# Mutations in a minibinder designed against a Bacteroidota VapC family toxin

## The starting design

The starting design is a helical minibinder of 66 residues, directed at a VapC family toxin from a type II toxin-antitoxin system of Bacteroidota.

Target sequence: MGTRYLVDTNVIIDYLENKLPENAIAFLDSLEMQLSIISRIELLAWPKIGHQQLNELNGFISVSRVFNLAEDVVLKIIEIRKLYSIKLPDAIIAATALANNLISITRNTADFKRIQNLEVLNPWAIS

Starting binder sequence: MEEIYERLERYIRAFREGKGTPGMYRFARFAVKALKREGLLTPEEIERFEWVIRRFRREYRRRRRQ

The two are predicted to dock like this:
């Protein structure tokens, strides 16, 4: 059951572009794809994306679970921003993971590991 | 879910015609999973779609190893 993970924007990009190691791709293939609303925004707002790529990206997002900014997530974002010096998009992802008891899949482990109670997995470190 | 099913059918045809992409493959895997969970695929559709997707995956992995 692959519902315990929240995948950050950069990992989604690397996954879709086949830039991850084969074992990481196989792992992500096994999940139910889950991402934050901020990741949807960042993906769809990419200024140089081609028409076919955008169509495929919209398709990918349509079969993913996108976590919106519910009030409990908003309050957690505020808490994180008061306690840690991290950028707002990363705080949104971290807060979403914490509020929903998810493991954050990210390459930015330095910032995310400092956050209390947040579980972090780096796809490049999957054996 | 009707839009997901229609896109899945288009991508399955693309795979059969040799026009599939890695992005289409990733959509197709998650789409079949989602549609099965909702009870929106017949057993015959599941078998057909999964066979085409597995065949594309084998060809895709062969290309990566080269």
């Amino acid at each position: 059951m692959g519902t315990r993970y929240l995948v950050d924007t950069n990992v989604i990009i690397d996954y879709l572009e086949n830039k991850l190691p084969e074992n990481a791709i196989a792992f992500l293939d096994s999940l139910e794809m889950q991402l934050s609303i901020i990741s949807r925004i960042e993906l769809l707002a990419w200024p140089k994306i081609g028409h076919q790529q955008l169509n495929e990206l919209n398709g990918f997002i349509s079969v993913s679970r996108v976590f919106n900014l519910a009030e409990d997530v908003v309050l957690k974002i505020i808490e994180i921003r008061k306690l840690y010096s991290i950028k707002l998009p990363d705080a949104i992802i971290a807060a979403t993971a914490l509020a929903n008891n998810l493991i954050s899949i990210t390459r930015n482990t330095a910032d995310f590991k400092r956050i209390q109670n947040l579980e972090v997995l780096n796809p490049w470190a999957i054996s | 879910m009707e839009e997901i099913y229609e896109r899945l059918e288009r991508y399955i045809r693309a795979f059969r015609e040799g026009k599939g992409t890695p992005g289409m493959y990733r959509f197709a895997r998650f789409a079949v999973k989602a549609l099965k969970r909702e009870g929106l695929l017949t057993p015959e559709e599941i078998e057909r779609f999964e066979w085409v997707i597995r065949r594309f995956r084998r060809e895709y992995r062969r290309r990566r190893r080269q």

All structures and outcomes described here are model predictions, and none has been checked by experiment.

The binder's second helix supplies most of the interface. Its Phe27 and Phe30 cover a largely nonpolar patch formed by target Tyr15, Met33, Gly59, Phe60 and Val63. Along the same helix, Arg26, Arg29 and Lys33 hydrogen bond to the target backbone, and Arg37 pairs with target Glu32. On one flank, the first helix places Ile4 against target Val63 and Arg7 against Asn55 and Gly59. On the other, Tyr60, Arg61 and Arg64 of the third helix reach the target around Asn18 and Glu22.

## P22S

P22S, when placed in the starting design, is predicted to leave binding where it was. Binder Pro22, at the beginning of the second helix, only grazes target Asn18, and serine does the same. So marginal a contact probably offers little to gain or lose. The starting design remains the best design so far.

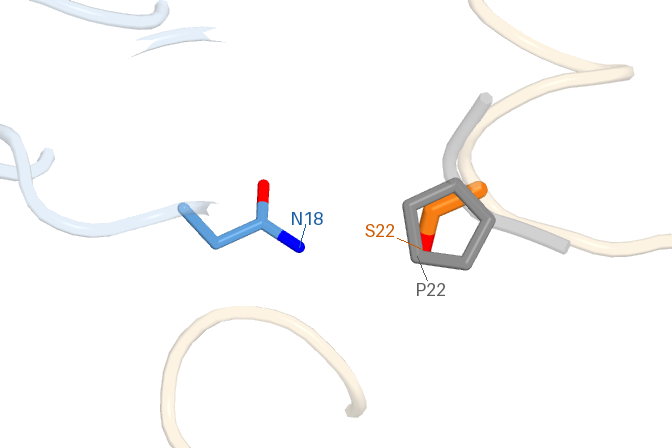
P22S beside target Asn18, with the old side chain in gray, the new one in orange and target residues in blue. In every panel, a dashed line is a polar contact in that particular model; the description keeps to bonds found in a majority of the models.

## R29I

The R29I variant is predicted to bind much more strongly. Binder Arg29, in the second helix, lies against target Asp29 and hydrogen bonds to its backbone. Isoleucine keeps the packing without the hydrogen bond, and elsewhere binder Tyr60 eases away from target Asn18.

These contacts do not explain so large a gain. Arginine forms no salt bridge here despite the neighboring acid, so a compact side chain may provide the useful packing without the cost of immobilizing a long, charged one. R29I is carried forward.

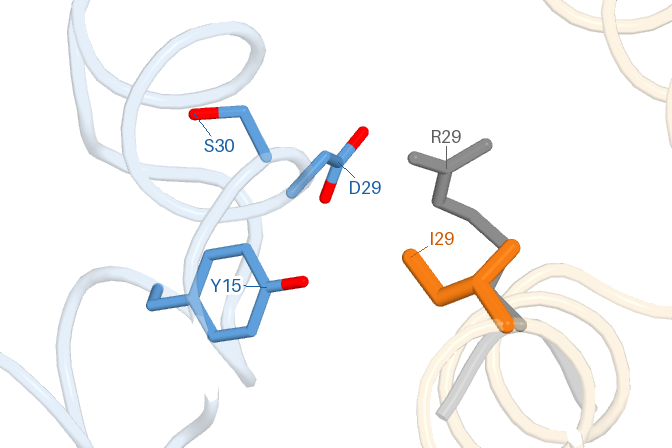
R29I with target Tyr15, Asp29 and Ser30.

## R7Y and Y60R

The complex with the binder bearing R7Y and Y60R is predicted to be looser than with the best design so far. In the binder's first helix, Arg7 hydrogen bonds to both the side chain and backbone of target Asn55, whereas Tyr7 makes no lasting contact. In the third helix, Tyr60 only brushes target Asn18, and Arg60 finds no partner.

Losing the bonds to Asn55 is the more obvious explanation, although the mutations are not tested separately. Neither is kept.

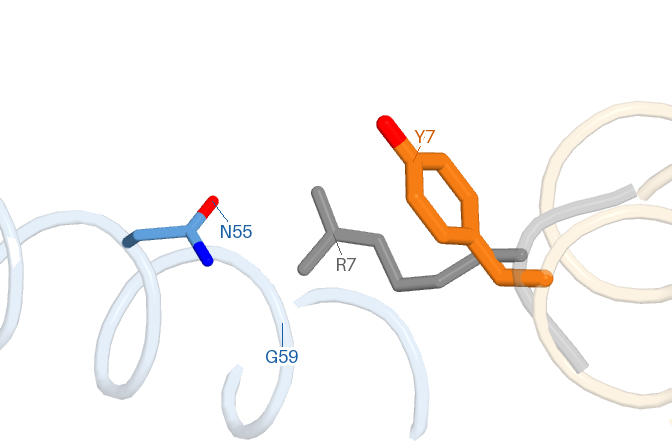
R7Y with target Asn55 and Gly59.

## R26A and F30Q

R26A and F30Q, when placed together in the best design so far, shift predicted binding strongly in the favorable direction. The two positions lie a turn apart on the binder's second helix. Arg26 rests on target Tyr15 and Leu16 and bonds to the Leu16 backbone, while the much smaller Ala26 sits against Tyr15 and Phe60. Phe30 contacts target Tyr15, Met33, Phe60 and Val63. Gln30 retains Met33 and Val63 and adds hydrogen bonds to the backbone of Leu31 and Met33.

Removing bulk may let the helix settle more closely, with the glutamine amide satisfying backbone groups in a target loop that phenylalanine cannot. Elsewhere, binder Arg7, Thr21 and Pro22 pick up contacts with target Gly59, Glu56 and Asn18, respectively, while Arg64 loses its salt bridge to Glu22. The gain belongs to the pair, and both mutations are carried forward.

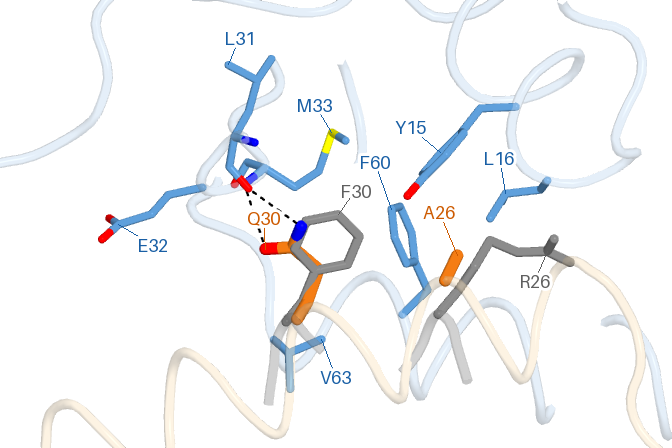
R26A and F30Q with target Tyr15, Leu16, Leu31, Glu32, Met33, Phe60 and Val63.

## G23T

The G23T variant is expected to bind more strongly. Binder Gly23, early in the second helix, has no side chain and makes only glancing contact with target Leu16 and Glu56. Threonine packs against both, plausibly filling a small gap while making the backbone less flexible. Binder Arg64 gives up a hydrogen bond to the backbone of target Asn18, apparently an affordable loss. G23T joins the best design so far.

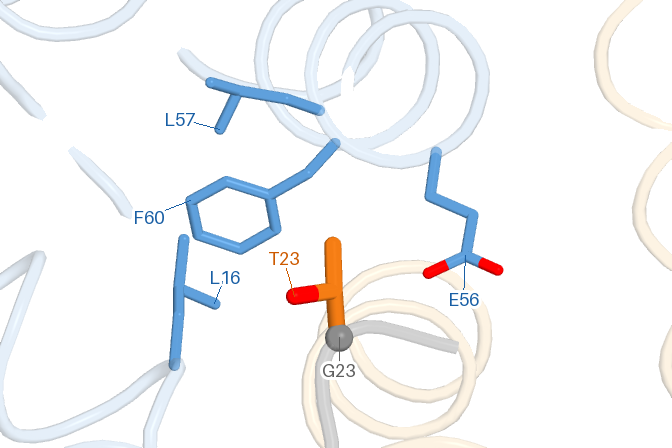
G23T with target Leu16, Glu56, Leu57 and Phe60.

## A34L

The modelled complex with the binder bearing A34L is about as tight as with the best design so far. Binder Ala34, further along the second helix, has no persistent contact, while leucine reaches target Val63. Binder Arg61 also gains a hydrogen bond to target Asn18. Since binder Ile4, Phe27 and Gln30 already surround Val63, further coverage may add little. Ala34 stays.

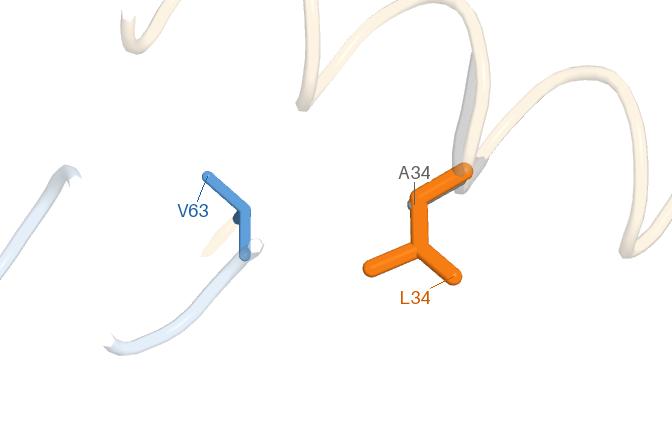
A34L with target Val63.

## P22S with Thr23 alongside

P22S, now placed in the best design so far, leaves computed binding essentially unchanged. In this setting binder Pro22 packs against target Asn18, and serine exchanges that contact for a hydrogen bond to the Leu16 backbone. The two interactions appear to be of similar value, and proline is retained.

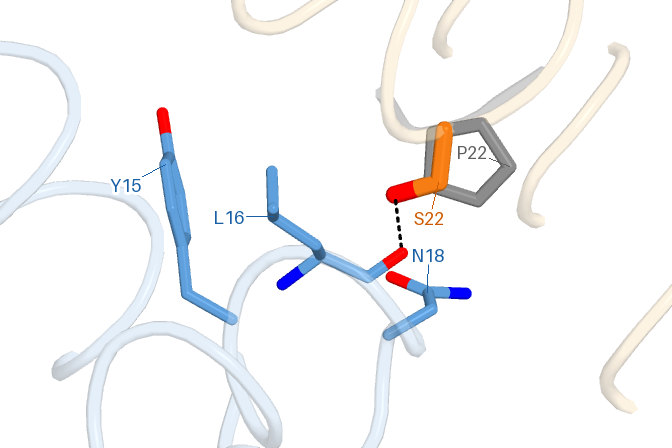
P22S with target Tyr15, Leu16 and Asn18.

## P22S and M24Q

The variant combining P22S and M24Q is expected to bind about as strongly as the best design so far. Binder Ser22 again trades packing on target Asn18 for a bond to the Leu16 backbone. Nearby, binder Met24 lies against target Glu56, and glutamine preserves that contact while adding a hydrogen bond. An exposed glutamate is already well hydrated, so the new bond may merely replace one to water. Neither mutation is adopted.

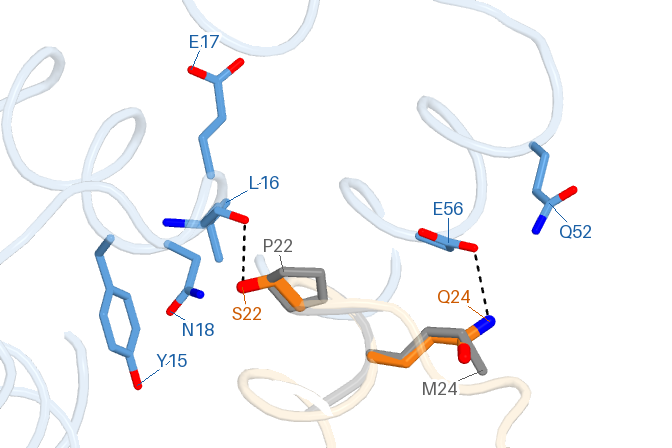
P22S and M24Q with target Tyr15, Leu16, Glu17, Asn18, Gln52 and Glu56.

## A26Y

The complex with the binder bearing A26Y is predicted to be looser than with the best design so far. Tyrosine keeps the contacts of binder Ala26 with target Tyr15 and Phe60, extends to Met33 and Val63, and hydrogen bonds to the backbone of Leu31 and Met33.

These are the same backbone partners that binder Gln30 uses, which suggests crowding. Binder Tyr25 and Arg64 gain contacts, but Ile4, Pro22 and Phe27 lose their packing on target Val63, Asn18 and Phe60, respectively. The large ring seems to make its own contacts by unseating its neighbors. Ala26 is kept.

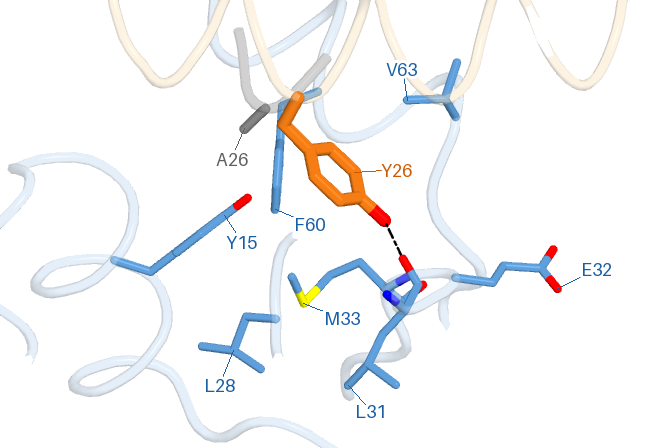
A26Y with target Tyr15, Leu28, Leu31, Glu32, Met33, Phe60 and Val63.

## R61F

R61F, when placed in the best design so far, produces no clear shift in predicted binding. Binder Arg61, in the third helix, rests on target Ile25, and phenylalanine touches both Ile25 and Asn18. Binder Tyr25 and Tyr60 also gain contacts with target Asp29 and Asn18, respectively. The nonpolar stem of arginine may already cover this edge of the site adequately. The mutation is set aside.

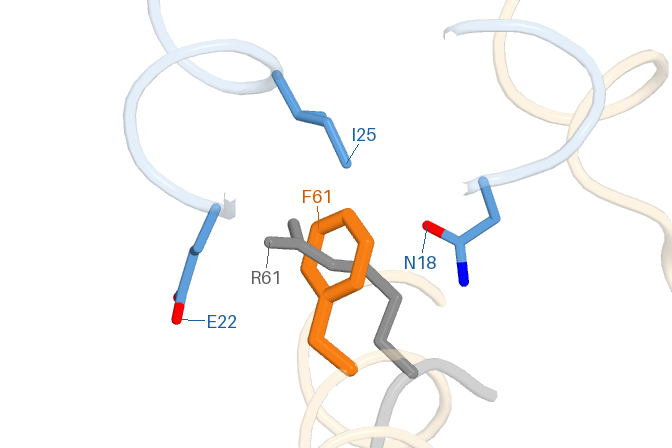
R61F with target Asn18, Glu22 and Ile25.

## A26P

The A26P variant is predicted to bind less strongly. Proline retains the packing of binder Ala26 on target Tyr15 and Phe60 and adds Leu16. Binder Tyr25 and Tyr60 gain contacts too, but Pro22 loses target Asn18 and Thr23 loses Leu16.

Proline cannot donate the backbone hydrogen bond that a helix needs at this point, so it may distort the preceding turn. Together with the tyrosine result, this suggests that position 26 needs both small size and a regular helical backbone. Alanine remains.

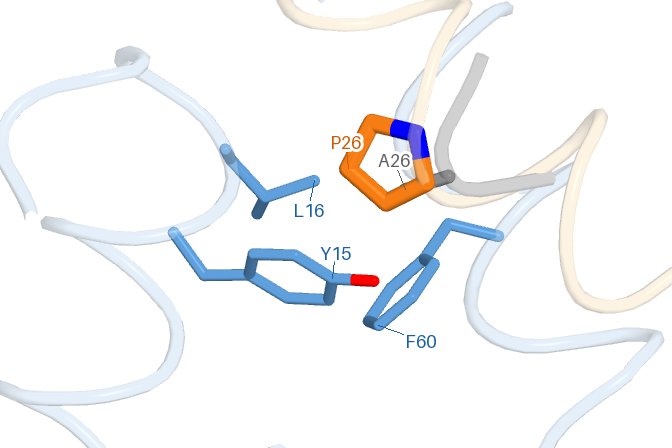
A26P with target Tyr15, Leu16 and Phe60.

## R10A and R61F

The complex with the binder bearing R10A and R61F is modelled as little different in strength from that with the best design so far. Binder position 10, in the first helix, stays clear of the target as either arginine or alanine. Phe61 takes over the packing of Arg61 on target Ile25. Binder Tyr25 gains contact with target Asp29, while Arg65 loses its salt bridge to Glu22. These peripheral changes may be minor or may cancel, and neither mutation is kept.

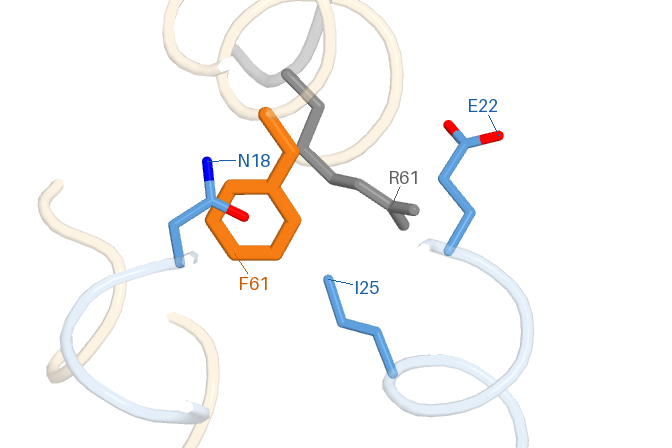
R61F with target Asn18, Glu22 and Ile25.

## R61N

R61N, when placed in the best design so far, is expected to leave binding much as it was. The shorter asparagine gives up the contact of binder Arg61 with target Ile25 and hydrogen bonds to Asn18 instead. Charged, aromatic and small polar residues thus fare alike here, suggesting that the interface depends little on this position. Arg61 stays.

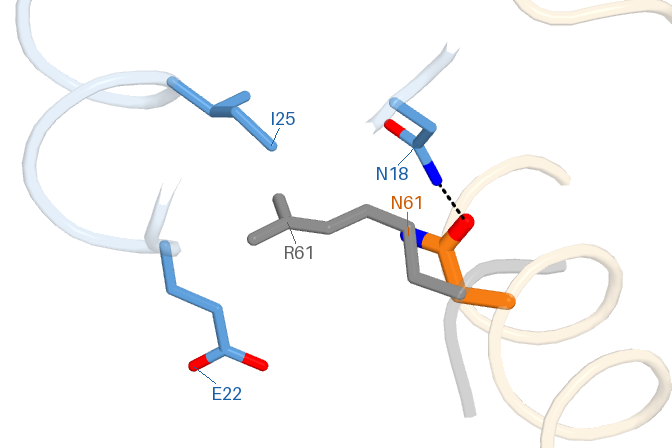
R61N with target Asn18, Glu22 and Ile25.

## W51R

The W51R variant is predicted to bind about as strongly as the best design so far. Binder position 51, in the third helix, has no sustained contact with the target as tryptophan or arginine, which probably explains the indifference. A hydrogen bond appears between binder Arg61 and target Asn18 without evident benefit. The mutation is not carried forward.

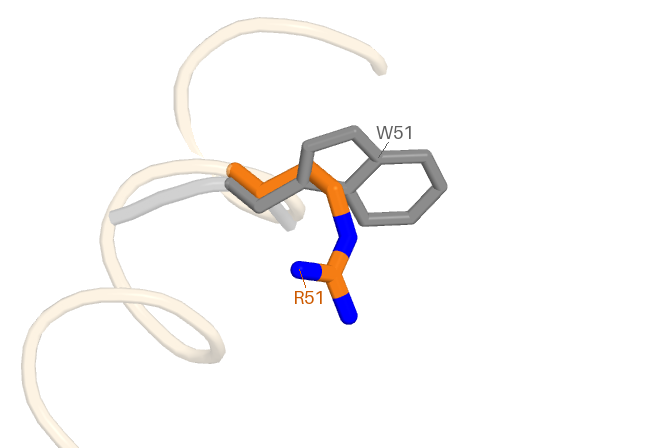
W51R, with no target residue near enough to be drawn.

## A26H and Q30H

The complex with the binder bearing A26H and Q30H is predicted to be looser than with the best design so far. Binder His26 adds target Leu16 to the packing that alanine makes and hydrogen bonds to Tyr15 and Asn18. Binder His30 extends its packing to target Tyr15, Asp29 and Phe60 and bonds to Tyr15. Of glutamine's backbone bonds, it keeps the one to Leu31 but loses the one to Met33.

Two rigid polar rings may be too bulky here, or too costly to bury, despite their added contacts. Their separate effects are unknown, and Ala26 and Gln30 are retained.

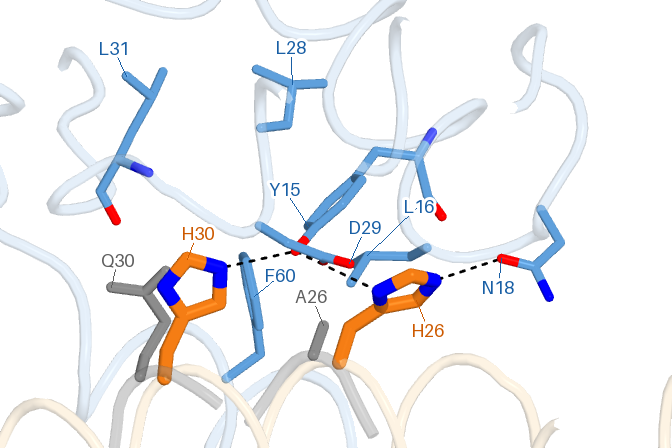
A26H and Q30H with target Tyr15, Leu16, Asn18, Leu28, Asp29, Leu31 and Phe60.

## P22V and F27Q

P22V and F27Q, when placed in the best design so far, shift predicted binding sharply in the unfavorable direction. Binder Val22 keeps proline's contact with target Asn18 and adds Leu16. Binder Phe27 spans target Gly59, Phe60 and Val63, whereas glutamine no longer reaches Val63. Binder Arg7 also leaves target Asn55 and Gly59 to bond with Ser62, and Lys33 gains packing on Leu31.

Glycine leaves a flat patch on the target helix that suits an aromatic ring, so putting a polar amide there is a plausible cause. A contribution from Val22 cannot be excluded. Both mutations are dropped.

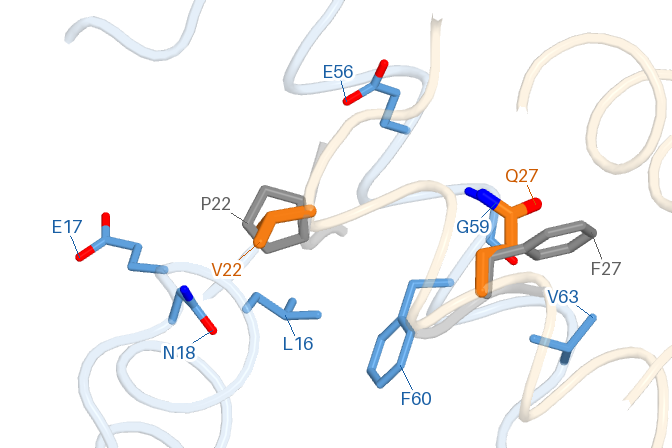
P22V and F27Q with target Leu16, Glu17, Asn18, Glu56, Gly59, Phe60 and Val63.

## E2R

The E2R variant is expected to bind about as strongly as the best design so far. Binder position 2, at the start of the first helix, does not engage the target with either side chain, so the reversed charge has no direct partner. Glu2 is retained.

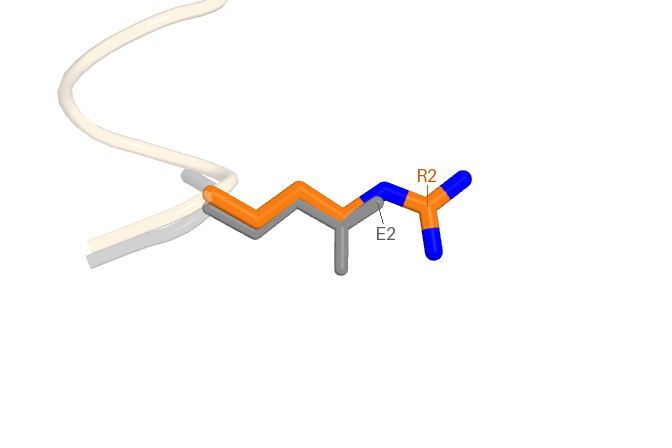
E2R, with no target residue close enough to appear.

## The final design

The best design overall carries G23T, R26A, R29I and F30Q, all in the second helix. It is predicted to bind far more strongly than the starting design, and its interface is modelled with confidence.

Final binder sequence: MEEIYERLERYIRAFREGKGTPTMYAFAIQAVKALKREGLLTPEEIERFEWVIRRFRREYRRRRRQ

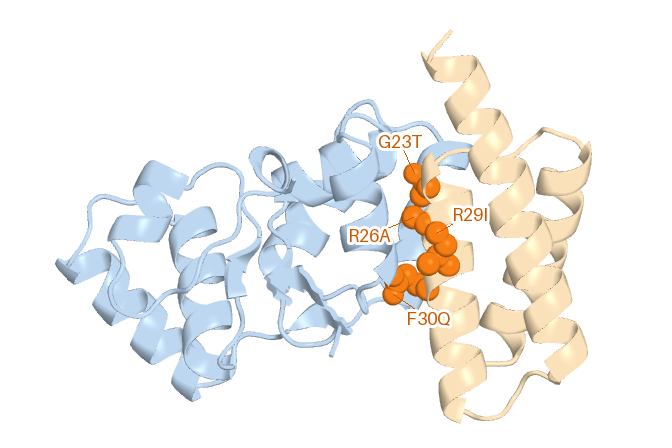
The final complex, with the target in pale blue, the binder in pale orange and the side chains that differ from the start as orange spheres.

## What this target wants from a binder

The predictions favor a helix fitted closely to target Tyr15, Leu16, Phe60 and Val63. On the binder, this means threonine filling the space at position 23, a small helix-forming residue at 26, an aromatic ring at 27 and a compact nonpolar side chain at 29. Glutamine at 30 bonds to the backbone of target Leu31 and Met33. The support for Phe27 and Gln30 comes from paired mutations and is less direct.

Around this center, the favored design keeps Arg7 on target Asn55, Lys33 on the backbone from Asp29 to Leu31, and salt bridges from Arg37, Arg57 and Arg65 to target Glu32, Asp29 and Glu22, respectively. Their individual contributions are not established. Binder positions 2, 10, 24, 34, 51 and 61 tolerate the substitutions tried, as does 22 with serine.

The predictions disfavor bulky rings or proline at 26, and they caution against replacing Phe27 with a polar residue or losing the bonds of Arg7. Added contacts alone are a poor guide, since several candidates gain them with no predicted benefit.